# Side-chain replacements in a minibinder against RuvC

The target was the crossover junction endodeoxyribonuclease RuvC from Candidatus Paceibacterota: MTTIIAIDPGYDRLGWTVVTVDQRKLQLLAYDCIITDRTHNLVQRMSAITAELTALIEQYRPDELAIETLFFARNTTTALKVSEIRGAVIATAIAHNIAVAQYNPMTIKQSVTGHGKADKRGVSKMLRLLFPEIGQVAHDDTMDAIAVAVTHALTAHQIQL

The starting binder had 64 residues: SEERRRRTQRFLEENFAHVAAQLSDEERARYLAEARRALADLEREGEGGSPYARAIRKLLARNQ

The predicted pose of the binder on its target:
Amino acid sequence: MTTIIAIDPGYDRLGWTVVTVDQRKLQLLAYDCIITDRTHNLVQRMSAITAELTALIEQYRPDELAIETLFFARNTTTALKVSEIRGAVIATAIAHNIAVAQYNPMTIKQSVTGHGKADKRGVSKMLRLLFPEIGQVAHDDTMDAIAVAVTHALTAHQIQL
Amino acid sequence: SEERRRRTQRFLEENFAHVAAQLSDEERARYLAEARRALADLEREGEGGSPYARAIRKLLARNQ
């Protein structure tokens, strides 16, 4: 059995989920969104995110971390801040001896829906077929993290022997 | 690749079957209705031959 924590990185919100894979069977253990303080600067937000991520790592003891690679289209201030948050997440995983895998948005959409041009609605619909227990979520970032987890399970755990 | 597509299809078939088996009759009927809508969307988008579409068709065939 492999425990995966998956991350949709963000500046104001960071989506996360914990999924297990056992003999190719997926189980959704937990999911939510870390919301940072709007009055905090980047370093303060990184501190809060890494503290909460460390608590999740200690609680769930994941073997692997899966994270979305930023698809760089523009050099926005927000994109640069998200890149630094992503770096902090990866560094935290490495410090806990957790294997890190990265997936671009096109690969995530293709893995979850069968094609890379699906919209958010199409992605959500497929995730709910795999996990019908998903209730209402306050933020799309949580569903995006679940998509990253499924992508990793499909890519890394069905290739084995 | 074709081998990767076949592995993805089998993975999805197994997980959809597992979900359907755990649901009550009422929950399963709703689940299958959602699966039919998802399949229709895939077919409209030209993805009727995808591993997802094939796995959904197998789910629906098994639960007629």

The site centred on a target helix bearing K125, M126, L129 and L130, followed by P132. Around it lay three other target segments: R24 to L26, S111 to H115, and A153 to I159.

All structures and binding outcomes here were computed, not measured. Each variant was built on and compared with the parent, the best design up to that point.

## F16->R

Binder F16, in helix 1, rested against target L129 and L130. This replacement badly hurt predicted binding. The variant could not be placed reliably on the target, but a charge probably suited those nonpolar leucines poorly.

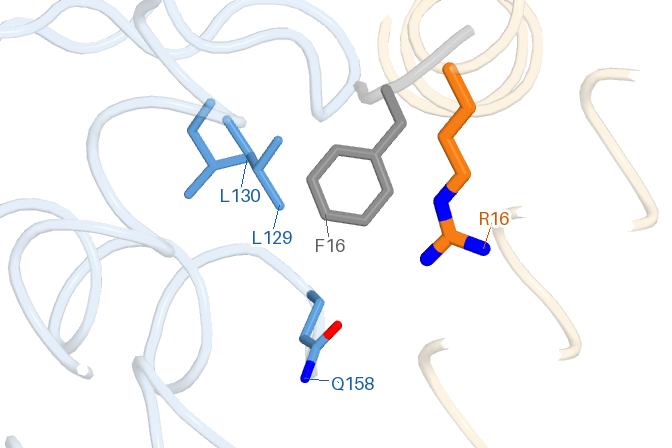
F16->R overlaid on the parent's pose near target L129, L130 and Q158, with the old side chain gray, the new one orange and target residues blue. Here and below, any dashes link polar atoms that lie close in one sampled model; the discussion ignores those that don't recur across predictions.

## Y52->W

Binder Y52, in helix 3, hydrogen-bonded to the backbone of target S111 and V112 and lay against S111 through G114 and M126. Set against the parent, the variant was predicted to bind tighter, and it became the new parent. Tryptophan kept both hydrogen bonds and gave up packing against S111 and G114 while reaching target L130. Its larger ring plausibly filled the hydrophobic space better while still offering a donor.

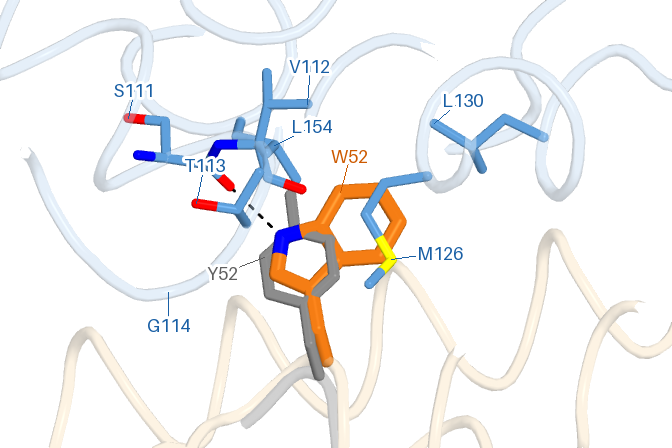
Y52->W beside target S111 to G114, M126 and L130.

## R7->L/E47->T

In this parent, helix 1 residue R7 only grazed target Q158 and I159, while loop residue E47 leaned on target H115. Introducing the pair raised predicted binding, and both replacements were carried forward. L7 settled against Q158 and I159, and T47 stayed on H115. Closer packing by leucine may have helped, but neither replacement was tested alone.

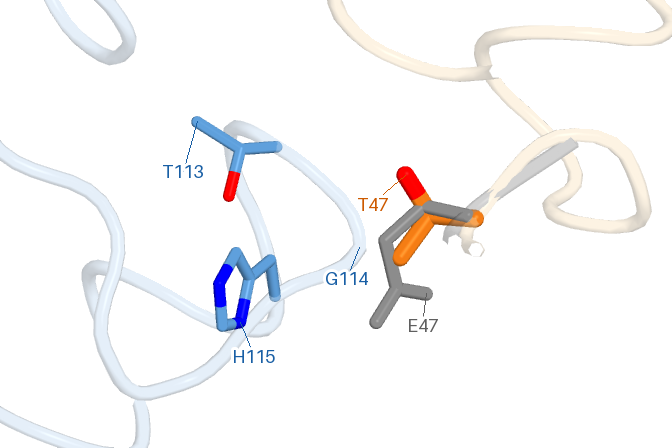
E47->T beside target T113, G114 and H115.

## F11->M/W52->L

Binder F11, in helix 1, touched target R24, L26, L154 and Q158, while binder W52 bridged the target's S111 segment and central helix. The computed verdict was much worse binding. M11 traded Q158 for target A153, and binder T8 picked up L154. L52 retained target T113 and M126 but, lacking a side-chain donor, lost both hydrogen bonds. Losing either aromatic ring could have been responsible.

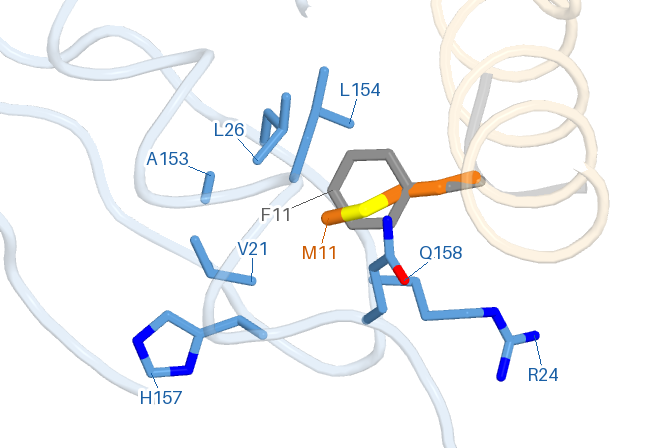
F11->M among target R24, L26, A153, L154 and Q158.

## V19->T

Binder V19, in helix 1, sat against target P132. In the modelled complex, the variant was predicted to bind less favorably than the parent. Threonine kept that contact and has nearly the shape of valine, so the likely cost was a hydroxyl beside the nonpolar proline ring.

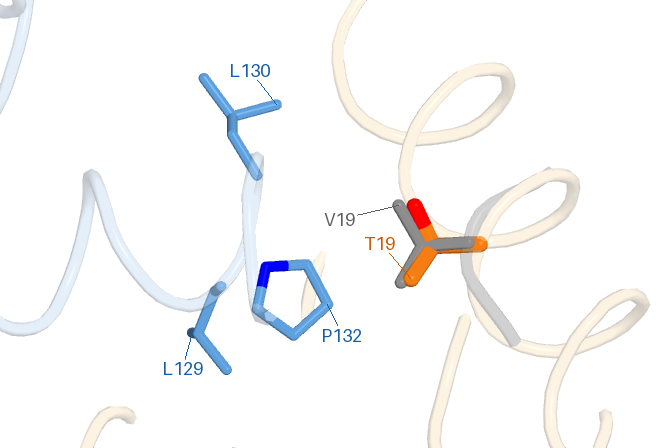
V19->T near target L129, L130 and P132.

## A38->E

Binder A38, in helix 2, nestled against target K125 and M126. Here the replacement lowered predicted binding sharply. E38 reached target L129 and formed a salt bridge with K125, but binder D41 lost its own bridge to that lysine. The variant apparently just exchanged one ion pair for another while pushing a charge toward hydrophobic side chains.

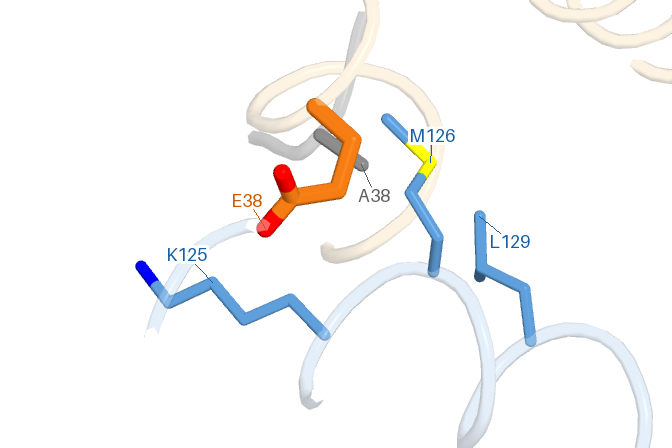
A38->E with target K125, M126 and L129.

## E45->D/T47->D

Binder E45, in helix 2, and loop residue T47 both touched target H115. Placing aspartate at both positions made no real difference to predicted binding, and the parent was retained. D47 stayed on H115, whereas D45 left it and merely brushed target K117. This edge of the interface seemed tolerant.

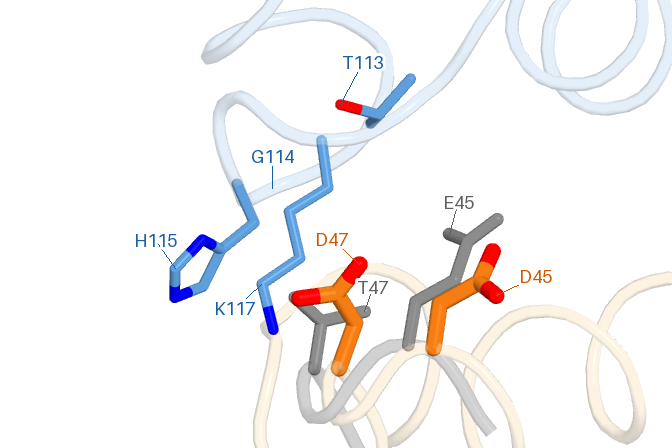
E45->D/T47->D near target H115 and K117.

## R10->F

Binder R10, in helix 1, made only glancing contact with target R24. Compared with the parent, the variant was predicted to bind far more weakly. No dependable model of the complex emerged, and so small an original contact did not explain the loss.

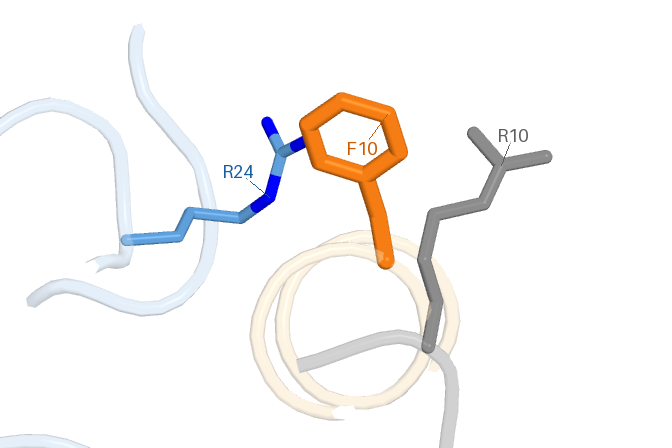
R10->F superposed on the parent's pose near target R24.

## N15->V

Binder N15, in helix 1, hydrogen-bonded to the backbone of target R24 and L26 and also rested on L26. Introducing valine greatly lowered predicted binding. V15 touched target L130 instead, and binder E14 gained packing against R24. Neither apparently made up for the hydrogen bonds, which a hydrocarbon side chain cannot form.

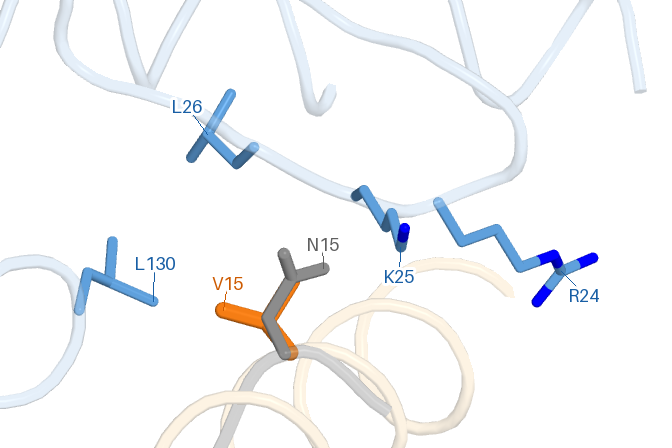
N15->V with target R24, K25, L26 and L130.

## R10->Y/F16->M

Binder R10 skimmed target R24, and binder F16 covered target L129 and L130. The verdict on this pair was worse predicted binding. Y10 found no lasting partner, and M16 touched only L129. Reduced coverage of the leucines was a plausible cause, though it could not be separated from the change at position 10.

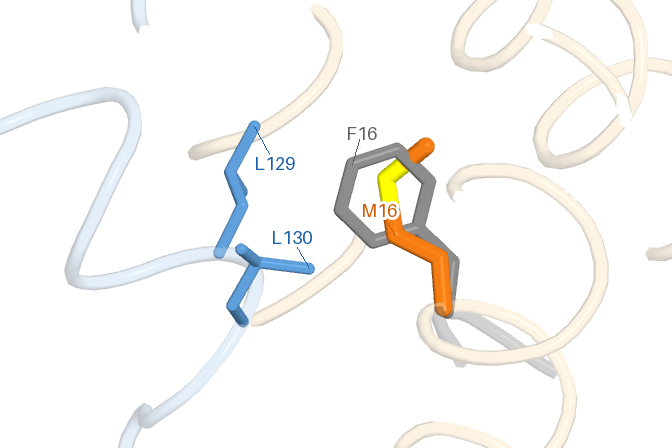
F16->M beside target L129 and L130.

## A35->L

Binder A35, in helix 2, scarcely reached target L129. Simulations predicted that the variant would bind less favorably than the parent. Leucine did pack against L129, and binder F11 gained target V21, A153 and H157. However, binder Y31 lost target P132, and binder A38 lost target K125 and M126, suggesting that the extra bulk shifted helix 2.

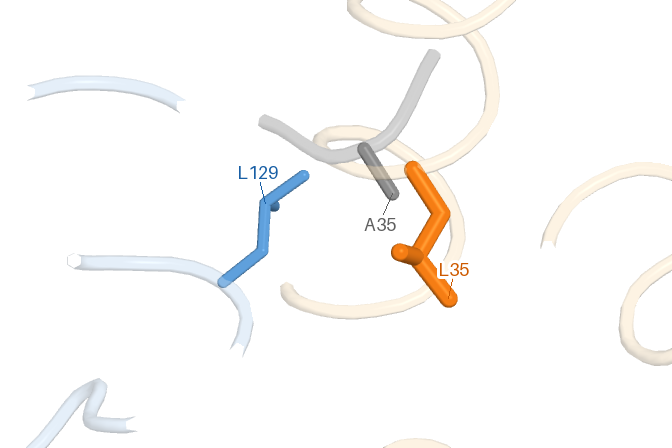
A35->L next to target L129.

## A35->V

Binder A35, with its faint contact to target L129, was next replaced by valine. Here predicted binding fell. V35 still only grazed L129, and binder A38 lost target M126. As with leucine, a larger side chain seemed to disturb the seating of helix 2.

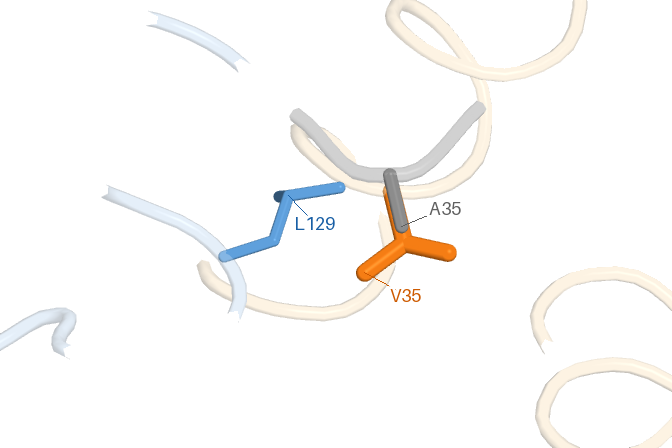
A35->V next to target L129.

## F16->P

Binder F16 lay across target L129 and L130. Proline in its place severely hurt predicted binding, and the binder's position became uncertain. Like arginine and methionine, proline removed the aromatic ring, and its lack of a backbone NH probably also disrupted helix 1.

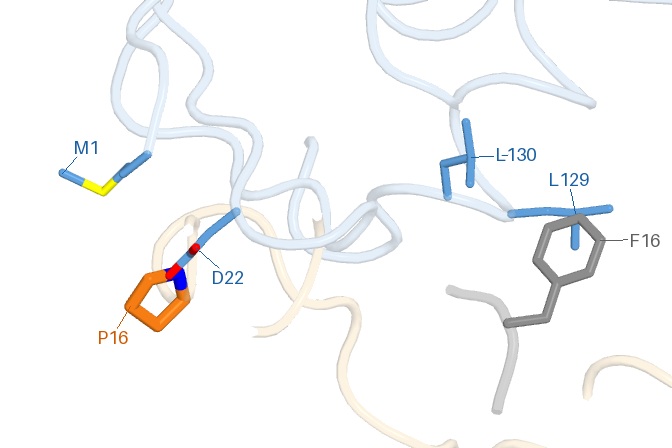
F16->P overlaid on the parent's pose, with target L129 and L130.

## N15->H/V19->N

Binder N15 held the backbone of target R24 and L26, while binder V19 met target P132. Relative to the parent, the variant was predicted to bind more weakly. H15 hydrogen-bonded to the target backbone at L130, and N19 at L129 and L130. The original bonds disappeared, however, as did the contacts of binder F11 with target Q158 and binder H18 with target K25. The new bonds apparently did not repay those losses.

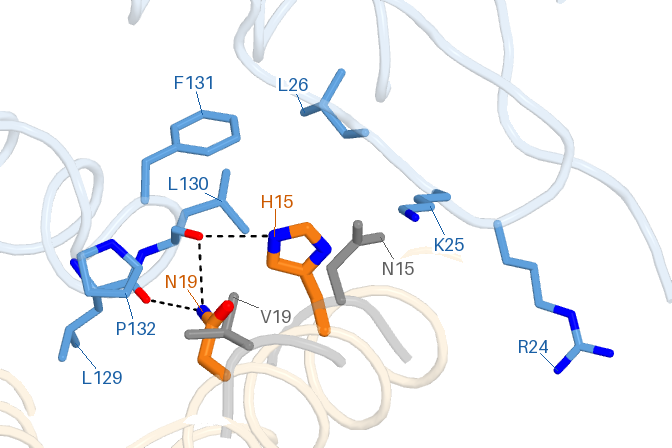
N15->H/V19->N among target R24 to L26 and L129 to P132.

## H18->R

Binder H18, in helix 1, lay alongside target K25. Introducing arginine left predicted binding essentially intact, and the parent stayed. R18 kept the contact, with no evident penalty for neighbouring positive charges, perhaps because both flexible tips could reach solvent.

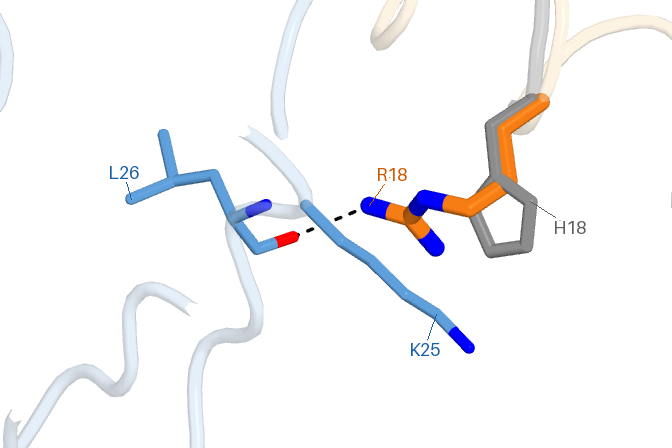
H18->R beside target K25 and L26.

## Y31->I

Binder Y31, in helix 2, hydrogen-bonded to the backbone of target L129 and packed against L129 and P132. The computed verdict was poorer binding. I31 retained only P132, although binder L23 gained P132 and binder A35 gained L129. Tyrosine's reach and hydroxyl probably mattered more than this added packing.

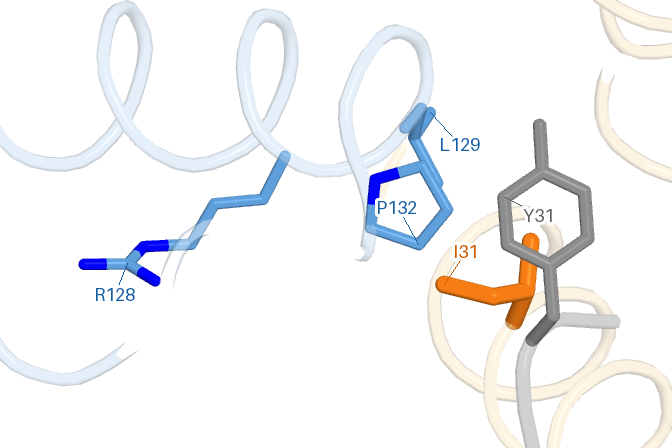
Y31->I with target R128, L129 and P132.

## N15->F/W52->L

Both binder residues hydrogen-bonded to target backbone, N15 at R24 and L26, and W52 at S111 and V112. In the simulations, the variant was predicted to bind far less favorably than the parent. It had no trustworthy placement, but neither new side chain could supply those bonds. Each replacement's share of the loss remained unknown.

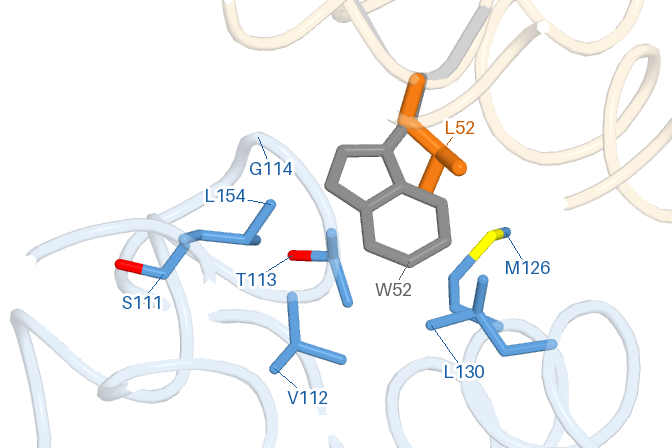
W52->L superposed on the parent's pose near target S111 to G114, M126 and L130.

## H18->L

Binder H18 had target K25 as its sole partner. Here leucine kept predicted binding about steady and was not carried forward. L18 also rested on K25, suggesting that this contact required no particular charge or ring.

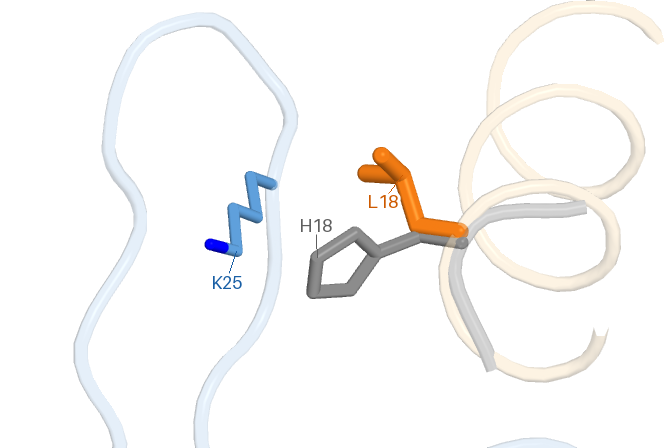
H18->L beside target K25.

## V19->F

Binder V19 contacted only target P132. Exchanging it for phenylalanine hurt predicted binding greatly. The ring touched target L130 and F131 as well as P132, so the contacts alone did not explain the result. It may have crowded a space better suited to a small nonpolar side chain.

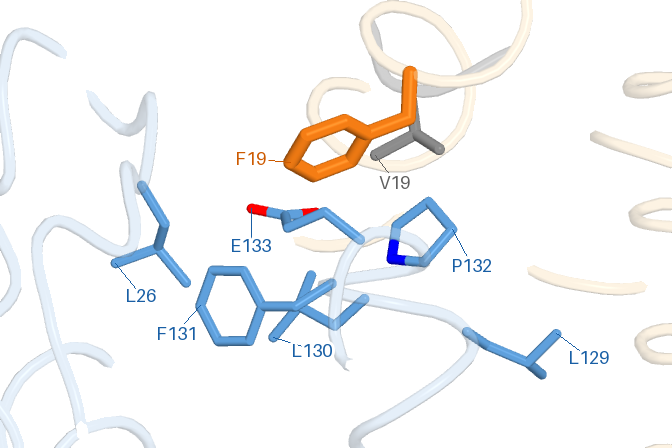
V19->F among target L130, F131 and P132.

## The resulting design

The best design carried R7->L/E47->T/Y52->W and was predicted to bind far better than the starting binder, with a confidently modelled interface.

Its sequence was: SEERRRLTQRFLEENFAHVAAQLSDEERARYLAEARRALADLEREGTGGSPWARAIRKLLARNQ

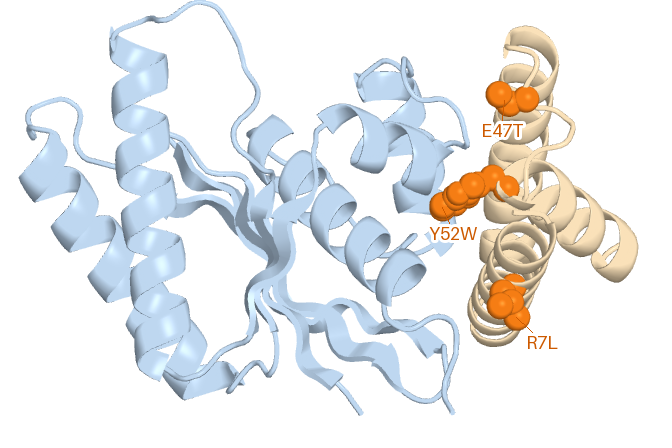
The final complex, with the target pale blue, the binder pale orange and side chains that differ from the start as orange spheres.

## What this target wants from a binder

The predictions favored hydrophobic cover over target M126, L129, L130 and P132, combined with hydrogen bonds to the target's backbone. On the binder, this meant tryptophan at 52 and tyrosine at 31, each offering a ring and a donor, and asparagine at 15 to hold target R24 and L26. It also meant phenylalanine at 16, compact nonpolar valine at 19, and alanine at 35 and 38, where helix 2 seemed to leave little room.

Binder L7, F11 and T47 belonged to the favored design but were only changed in pairs. The salt bridges from binder E14 to target R24 and binder D41 to target K125 were never tested directly. Binder positions 18, 45 and 47 appeared tolerant, whereas R10 was best left alone for reasons the contacts did not reveal.

The predictions argued against charge or proline at binder position 16, polarity or bulk at 19, larger side chains at 35 and 38, and removing the hydrogen-bonding groups at 15, 31 and 52. They favored preserving these interactions over adding contacts that displaced them.